Student: The target is the manganese transport regulator from Bacillaceae.

Target sequence: MERGAYSVVSPSEERYLEEIYYQVLENGYARISHIAKSLNVGVPSASRMAGRLSSQGYLDYEPYGIINLTKKGFAIGRELERNHKVLENFFRLVKLEEALIQQEVKNIEHHISSEAVGKIKAYLEMHTKMKS

Starting binder: MSEEEIEKFLEKVEKKAEELMKKLEVSPEVSMIINIILKPFMNFIRLEAFKEAKGYLEKQKKKYPGNKKINEVIDLMLKELEEFLKENQ

Predicted structure:
């Protein structure tokens, strides 16, 4: 089954890169143990995924479980963050209860194409301008 | 932006931060905290993630609201970054 025909990374890889990106924004780097805990997976599973992402050029996996993003990985993380915010704002526009928004965005964000998110963004911008 | 321009900027910031820490006579504990802050800042700059570098430093200031010496060094880093960006826009 082909998912995200226009995506260069899988939904599972996106989930990891997004979490790593947020930890890098907060701390300047990420730790594999913290990533595993945040994603509710075992450290061996997280380590295998980090190794795969490293071999693909998205991150540098250093001693003691330290993870740094490459320029390639950081760019993907930044795009994922932008898409997350677009989806949040879409749910806000349609008046989904604020307490539910994060979970609903997490449910779909790695299963929707960047093209589709771009269309939603354009709609948001048009709708905002028409209200003013 | 070239790697050379970025590394020259980082060397300047490191030198100015060290000079300010000496002038302020920071304790070993404060020096350790500043160095812990400095390394991720440098990594953001090498990634050319300038907005993220600024956001990171602003978050660090909020972590140490009562520590004038830490905040003065962070303010130096923010000032140097802003000047660097103006020169390269």
């Amino acid at each position: 089954m082909e998912r995200g025909a226009y995506s260069v990374v899988s939904p599972s890889e996106e989930r990891y890169l997004e979490e790593i990106y947020y930890q890098v924004l907060e701390n300047g780097y990420a730790r594999i143990s913290h990533i595993a805990k945040s994603l509710n997976v075992g450290v061996p599973s997280a380590s295998r995924m980090a190794g795969r992402l490293s071999s693909q050029g998205y991150l540098d996996y250093e001693p003691y479980g330290i993870i740094n993003l490459t320029k390639k990985g950081f760019a993907i993380g930044r795009e994922l963050e932008r898409n997350h915010k677009v989806l949040e704002n879409f749910f806000r526009l349609v008046k989904l209860e604020e307490a539910l928004i994060q979970q609903e965005v997490k449910n779909i964000e790695h299963h929707i194409s960047s093209e589709a998110v771009g269309k939603i963004k354009a709609y948001l911008e048009m709708h905002t301008k028409m209200k003013s | 932006m070239s790697e050379e321009e970025i590394e020259k900027f980082l060397e300047k910031v490191e030198k100015k931060a060290e000079e300010l820490m000496k002038k302020l006579e920071v304790s070993p504990e404060v020096s350790m905290i500043i160095n812990i802050i400095l390394k991720p800042f440098m990594n953001f700059i090498r990634l050319e993630a300038f907005k993220e570098a600024k956001g990171y430093l602003e978050k660090q200031k909020k972590k140490y609201p009562g520590n004038k010496k830490i905040n003065e060094v962070i303010d130096l880093m923010l000032k140097e970054l802003e000047e660097f960006l103006k020169e390269n826009q």

All structures and binding outcomes here are computed predictions, not measurements.

What happens when binder Glu52 is changed to Thr?

Tutor: The mutant scores far below the starting design, which remains our reference, the best design so far. Glu52, in the binder's third helix, lies against target Leu25 and Phe74 and forms a salt bridge with Arg78. Threonine is shorter and uncharged, so it probably cannot do both jobs, though the mutant has no reliable pose to confirm this.

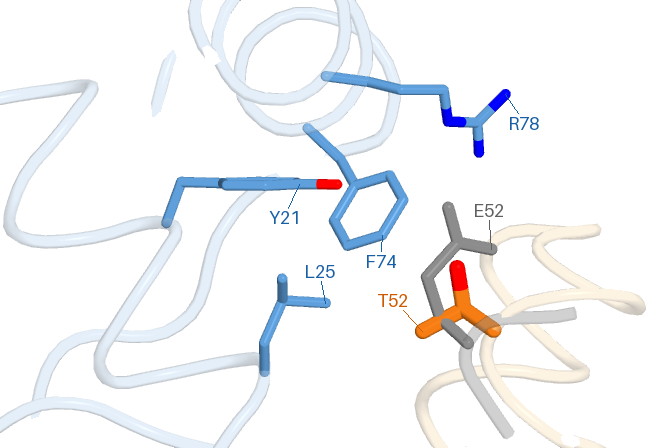
Binder Glu52 to Thr, with the old side chain gray, the new one orange, and target Tyr21, Leu25, Phe74 and Arg78 blue. Throughout, dashed lines are the polar contacts of just the one model drawn; only those that persist from model to model count as bonds in the text.

Student: How about Pro40 to Ile with Leu47 to Phe?

Tutor: That pair is predicted to be harmful. Both sit in the binder's second helix, where Pro40 rests on target Asn27 and Gly28, and Leu47 on target Lys71 and Phe74. Both replacements add bulk, but the complex is too uncertain to show whether either crowds the interface.

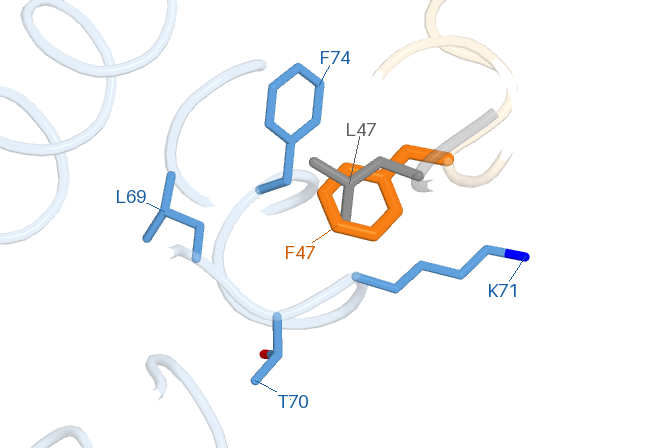
Binder Leu47 to Phe beside target Leu69, Thr70, Lys71 and Phe74.

Student: And Pro40 to Ile, Glu48 to Ala and Met77 to Ile?

Tutor: This mutant underperforms in silico, with no dependable placement on the target. Alanine cannot keep Glu48's salt bridge to target Lys71, while Met77, in the fourth helix, has no stable target contact to lose. Pro40 to Ile is shared with the previous mutant, making it a suspect, but neither isolates it.

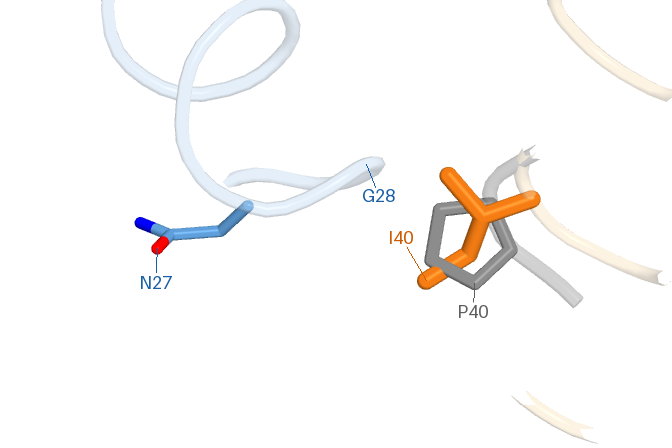
Binder Pro40 to Ile beside target Asn27 and Gly28.

Student: What does Glu52 to Arg do?

Tutor: Predicted affinity decreases sharply. No trustworthy pose emerges, but the mutation puts a positive charge where glutamate pairs with target Arg78, so attraction plausibly becomes repulsion.

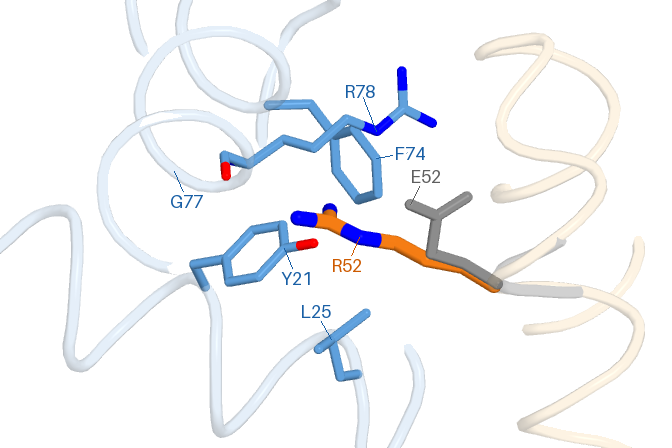
Binder Glu52 to Arg, laid onto the reference pose, near target Tyr21, Leu25, Phe74 and Arg78.

Student: What about Glu19 to Asp with Gln89 to Ser?

Tutor: They are predicted to be harmless, but bring no gain and are not kept. Position 19 is in the binder's first helix and position 89 ends the chain; neither engages the target steadily, before or after.

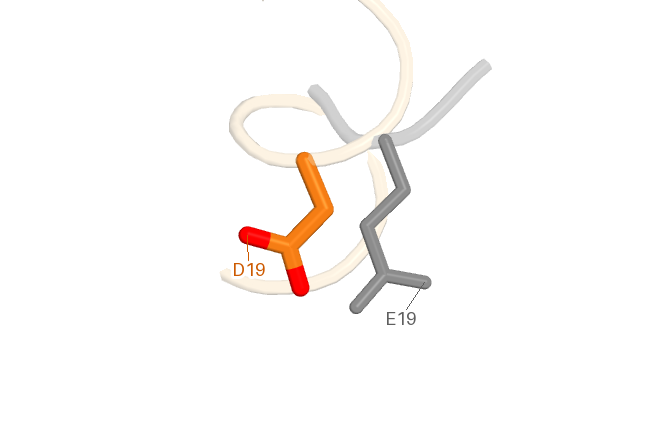
Binder Glu19 to Asp, with no target residue close enough to draw.

Student: And Pro40 to Leu, Phe44 to Trp and Leu47 to His?

Tutor: The combination scores far below the reference. Binder Phe44 normally nestles against target Val24, Leu25, Gly28 and Phe74. Tryptophan may be too large there, and histidine is more polar than the leucine it replaces. With three interface residues changed and the binding mode unresolved, the blame cannot be apportioned.

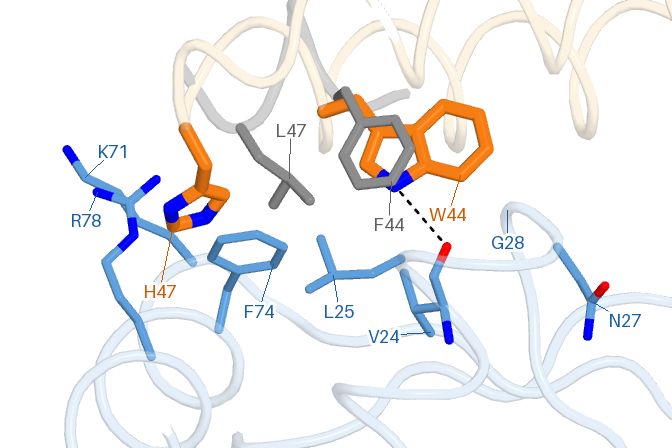
Binder Phe44 to Trp and Leu47 to His near target Val24, Leu25, Gly28, Lys71 and Phe74.

Student: How does Glu5 to Ile with Leu47 to Phe fare?

Tutor: It outperforms the starting design in silico and becomes the reference. Phe47 keeps leucine's contacts with target Lys71 and Phe74 and also reaches Thr70, while position 5 stays out of the interface. Elsewhere, binder Tyr56 settles against target Gly28, binder Lys59 against target Glu26, and binder Lys63 hydrogen-bonds to target Asn27. Binder Phe44 loses its contact with Gly28, and binder Glu48 its salt bridge. Broader coverage by the aromatic ring is a reasonable explanation, but the mutations come together, and Phe47 does not bring a gain when paired with Ile40.

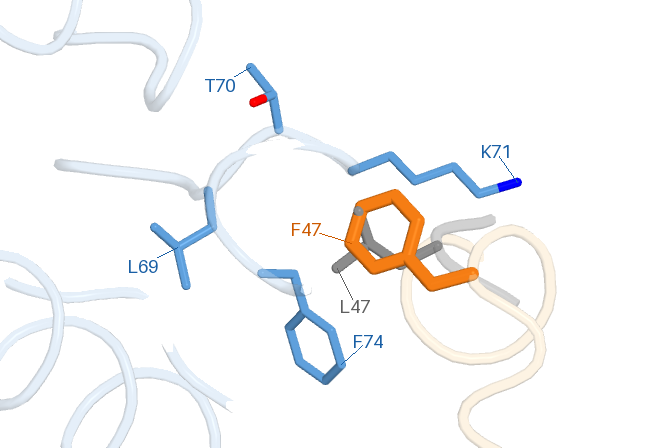
Binder Leu47 to Phe with target Leu69, Thr70, Lys71 and Phe74.

Student: On that reference, what does Lys54 to Arg do?

Tutor: Predicted affinity is essentially unchanged, so lysine stays. The swap preserves the charge at a third-helix position where neither side chain makes lasting contact with the target.

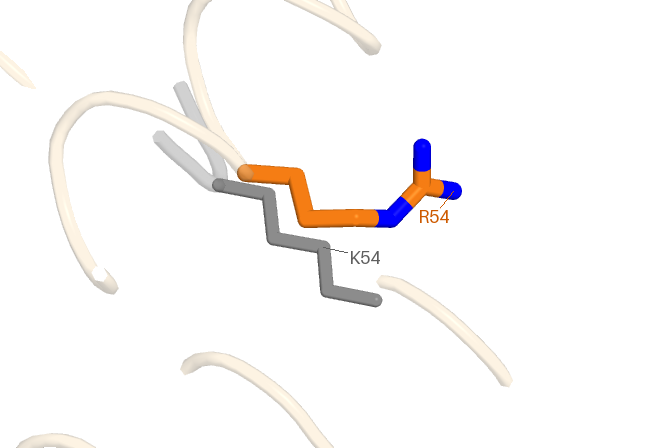
Binder Lys54 to Arg, with no target residue near enough to show.

Student: What about Pro40 to Ser, Glu48 to Leu and Glu52 to Ser?

Tutor: Together they are predicted to be harmful. Ser52 only grazes target Leu25, giving up Phe74 and the Arg78 salt bridge. Leu48 has no stable partner, and binder Lys63 loses its hydrogen bond. There are gains: Ser40 hydrogen-bonds to the backbone of target Gly28, binder Ile36 meets target Tyr29, and binder Lys39 pairs with target Glu62. The loss at position 52 may outweigh them, which would fit the earlier single mutations there.

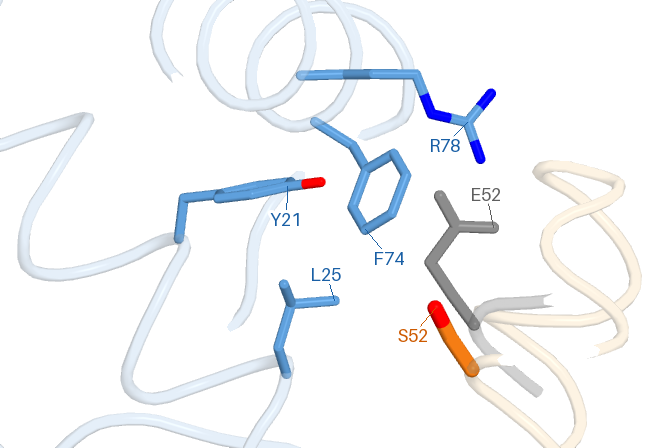
Binder Glu52 to Ser near target Tyr21, Leu25, Phe74 and Arg78.

Student: And Tyr56 to Leu?

Tutor: It scores level with the reference and is not adopted. Tyr56, in the third helix, lies on target Asn27 and Gly28, whereas leucine just skims the stretch from Leu25 to Gly28. A salt bridge appears between binder Lys39 and target Glu62, perhaps offsetting the looser packing.

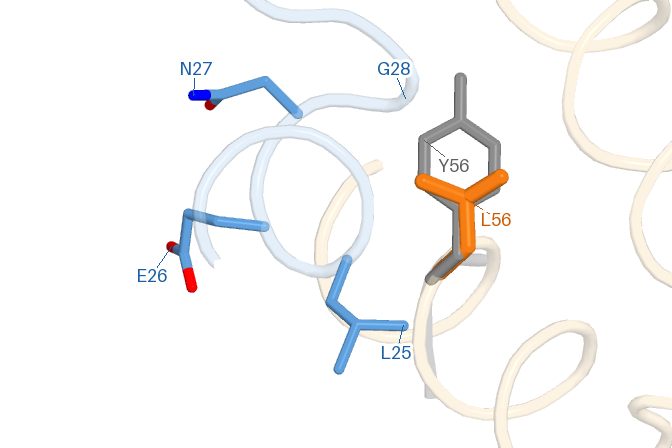
Binder Tyr56 to Leu beside target Leu25, Glu26, Asn27 and Gly28.

Student: What happens with Phe47 to Lys?

Tutor: Predicted affinity decreases. Lysine still lies against target Lys71 and Phe74, and adds a salt bridge to Asp60 and a hydrogen bond to the Leu69 backbone. Binder Glu48 also regains its pairing with target Lys71. However, contact with target Thr70 goes, binder Phe44 trades target Leu25 for Gly28, and binder Lys63 releases target Asn27. Polar groups must shed water to pair up, so the new bonds may not repay the loss of the ring.

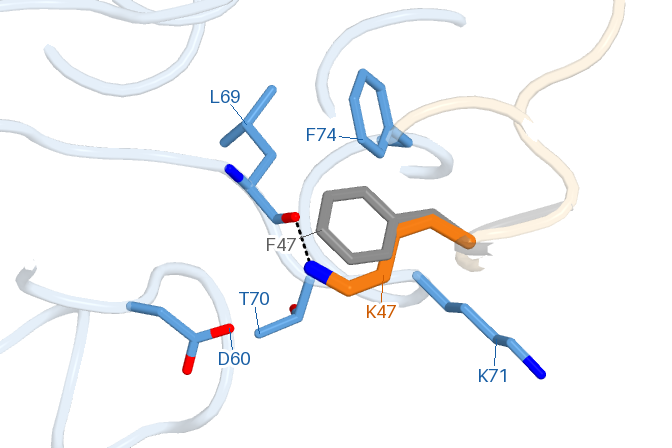
Binder Phe47 to Lys, with the old binder laid onto the new pose, near target Asp60, Leu69, Thr70, Lys71 and Phe74.

Student: How about Asn43 to Met?

Tutor: This mutation is predicted to be helpful and joins the reference. Asn43, in the second helix, has no consistent target contact, while methionine lightly brushes target Val24, Gly28 and Leu69. Its longer, flexible, nonpolar side chain probably suits that hydrophobic patch. The contacts are faint, though, and binder Tyr56 slips off target Gly28, so they explain the gain only partly.

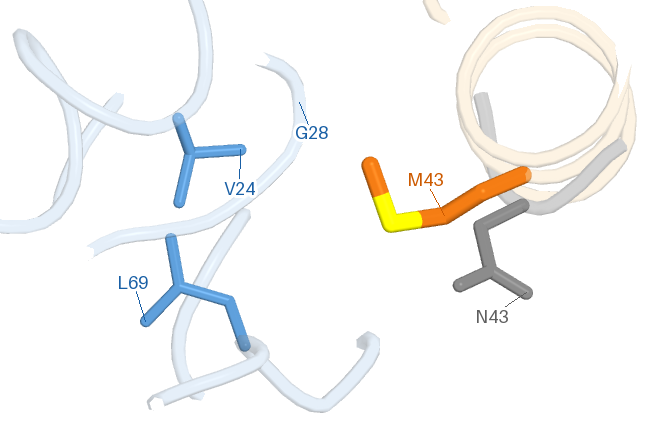
Binder Asn43 to Met near target Val24, Gly28 and Leu69.

Student: And Met1 to Pro, Pro40 to Gly and Tyr56 to Phe?

Tutor: Predicted affinity increases, and all three carry forward. Where Tyr56 rests only on target Asn27, Phe56 spreads across Glu26, Asn27 and Gly28. Gly40 touches Gly28 more lightly than proline does, and position 1 remains outside the interface. Binder Met43 now sits firmly on target Val24 and binder Phe47 reaches target Leu69, although binder Glu52 loses a hydrogen bond to target Tyr21. Removing the hydroxyl and the proline ring may let the helices seat more snugly, but no single mutation can be credited.

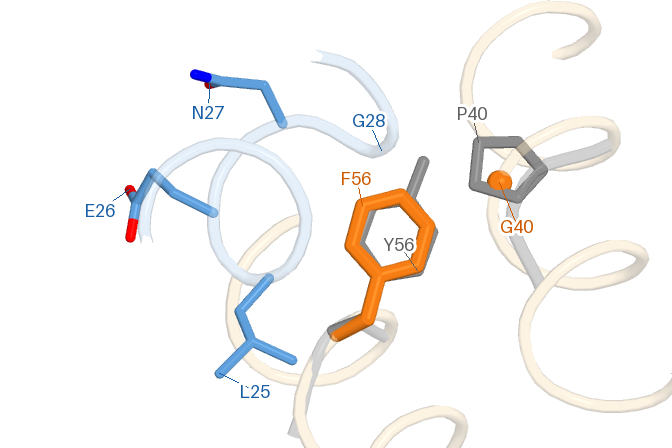
Binder Tyr56 to Phe and Pro40 to Gly beside target Leu25, Glu26, Asn27 and Gly28.

Student: What about Phe47 to Ile, Glu52 to Lys and Phe56 to Gly?

Tutor: That mutant underperforms by a wide margin in silico and cannot be placed reliably. It removes the ring covering target Leu69, Thr70, Lys71 and Phe74, removes the ring over target Glu26 to Gly28, and reverses the charge facing target Arg78. Any of these could contribute, and glycine may also destabilize the third helix.

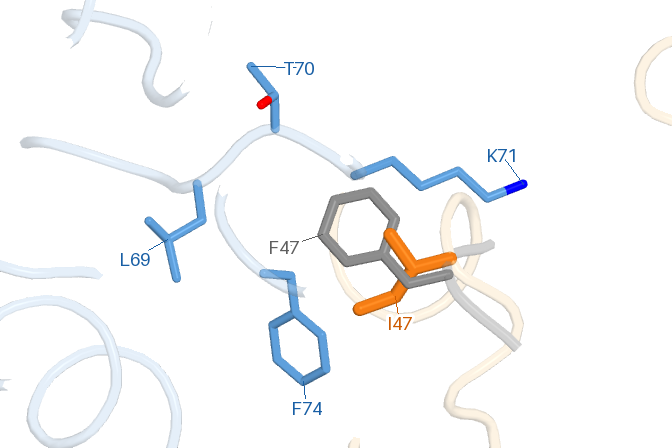
Binder Phe47 to Ile near target Leu69, Thr70, Lys71 and Phe74.

Student: How does Glu52 to Tyr fare?

Tutor: It scores below the reference. Tyrosine lies against target Leu25, Phe74 and Arg78 and hydrogen-bonds to Tyr21 and Glu81, but the salt bridge is gone. Binder Phe47 also loses target Leu69, and binder Phe56 loses target Glu26. The charge pairing seems worth more than the added contacts, and the bulky ring may nudge the rest of the interface.

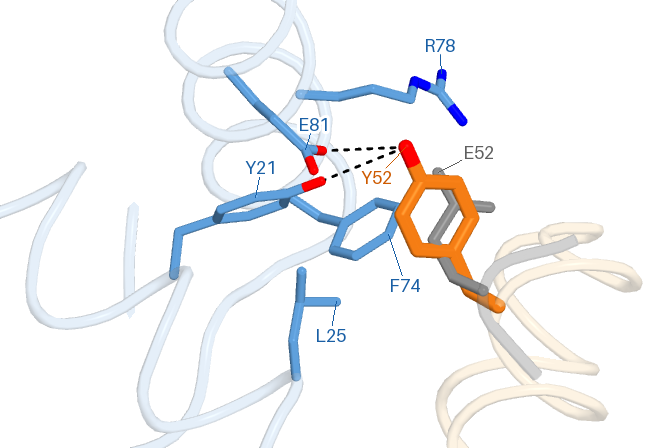
Binder Glu52 to Tyr among target Tyr21, Leu25, Phe74, Arg78 and Glu81.

Student: And Glu52 to Thr on the current reference?

Tutor: Again it is predicted to be harmful. This time there is a pose to inspect: threonine makes only glancing contact with target Leu25 and Phe74 and has no salt bridge to Arg78, while binder Phe47 comes away from target Leu69. That supports the idea that glutamate supplies both reach and charge.

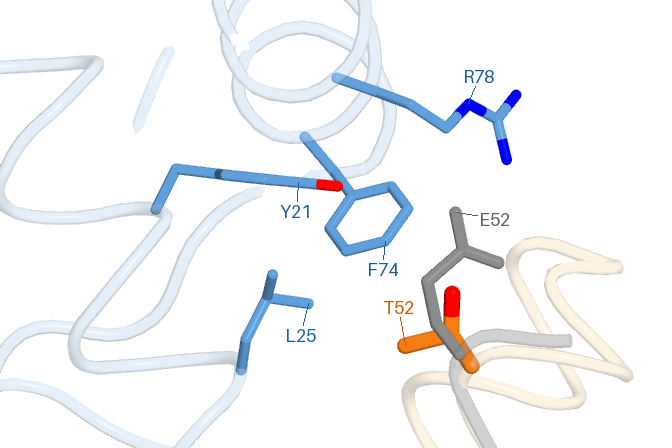
Binder Glu52 to Thr with target Tyr21, Leu25, Phe74 and Arg78.

Student: What do Phe44 to Tyr and Glu48 to Val do?

Tutor: Predicted affinity decreases steeply, and the bound arrangement becomes uncertain. Phe44 sits among target Val24, Leu25 and Phe74, nonpolar surroundings where a hydroxyl could be costly to bury. Glu48 only brushes target Lys71 and Arg78, though valine might distort its loop. The contacts point toward position 44, without proving it responsible.

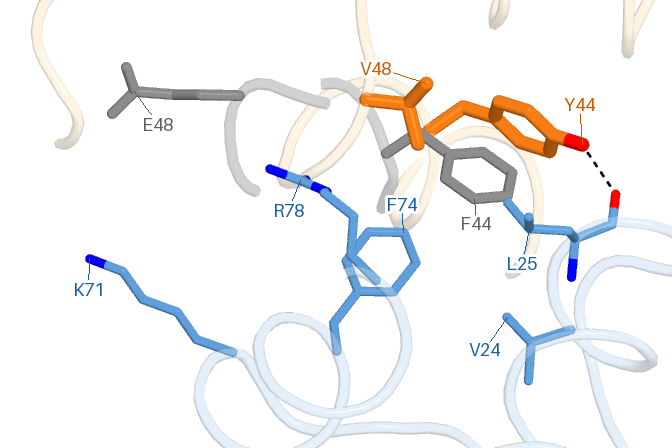
Binder Phe44 to Tyr and Glu48 to Val near target Val24, Leu25, Lys71, Phe74 and Arg78.

Student: And Phe47 to Tyr?

Tutor: It is predicted to be harmless, scoring about the same, so phenylalanine stays. Tyrosine keeps the ring against target Thr70, Lys71 and Phe74 and hydrogen-bonds to the backbone of Leu69 and Lys71. Binder Met43 shifts from target Val24 to Asn68. The hydroxyl is probably tolerated because it finds polar partners here.

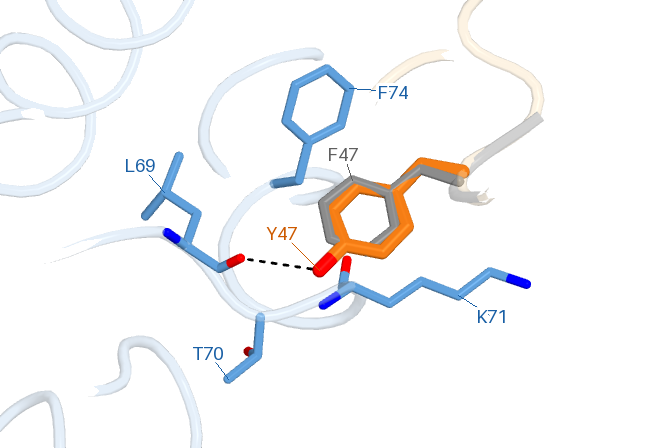
Binder Phe47 to Tyr beside target Leu69, Thr70, Lys71 and Phe74.

Student: Which design comes out best overall?

Tutor: The one carrying Met1 to Pro, Glu5 to Ile, Pro40 to Gly, Asn43 to Met, Leu47 to Phe and Tyr56 to Phe. It scores far above the starting design, with a confidently predicted interface.

Its sequence: PSEEIIEKFLEKVEKKAEELMKKLEVSPEVSMIINIILKGFMMFIRFEAFKEAKGFLEKQKKKYPGNKKINEVIDLMLKELEEFLKENQ

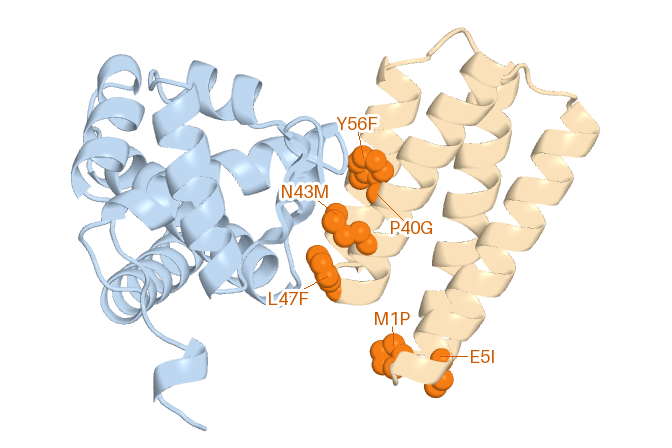
The whole final complex, with the target pale blue, the binder pale orange, and side chains that differ from the start as orange spheres.

Student: So what does this target want from a binder?

Tutor: The predictions favor hydrophobic packing from the second helix: Met43 on target Val24, Phe44 on target Val24, Leu25 and Phe74, and phenylalanine or tyrosine at position 47, over target Thr70, Lys71 and Phe74. Binder Ala49 adds to the cover on Phe74.

From the third helix they favor Glu52, which spans target Leu25 and Phe74 and pairs with Arg78. Binder Phe56 covers target Glu26 to Gly28, though leucine matches tyrosine there, so a ring may not be essential. Binder Lys59 forms a salt bridge with target Glu26, binder Gln60 hydrogen-bonds to that residue's backbone, and binder Lys63 to target Asn27.

They argue against shortening, neutralizing or reversing the charge of Glu52, and against lysine at position 47, even when new polar bonds appear. Bulky aliphatic residues at position 40 and larger or more polar rings at position 44 also look best avoided, although that evidence comes only from combined mutations.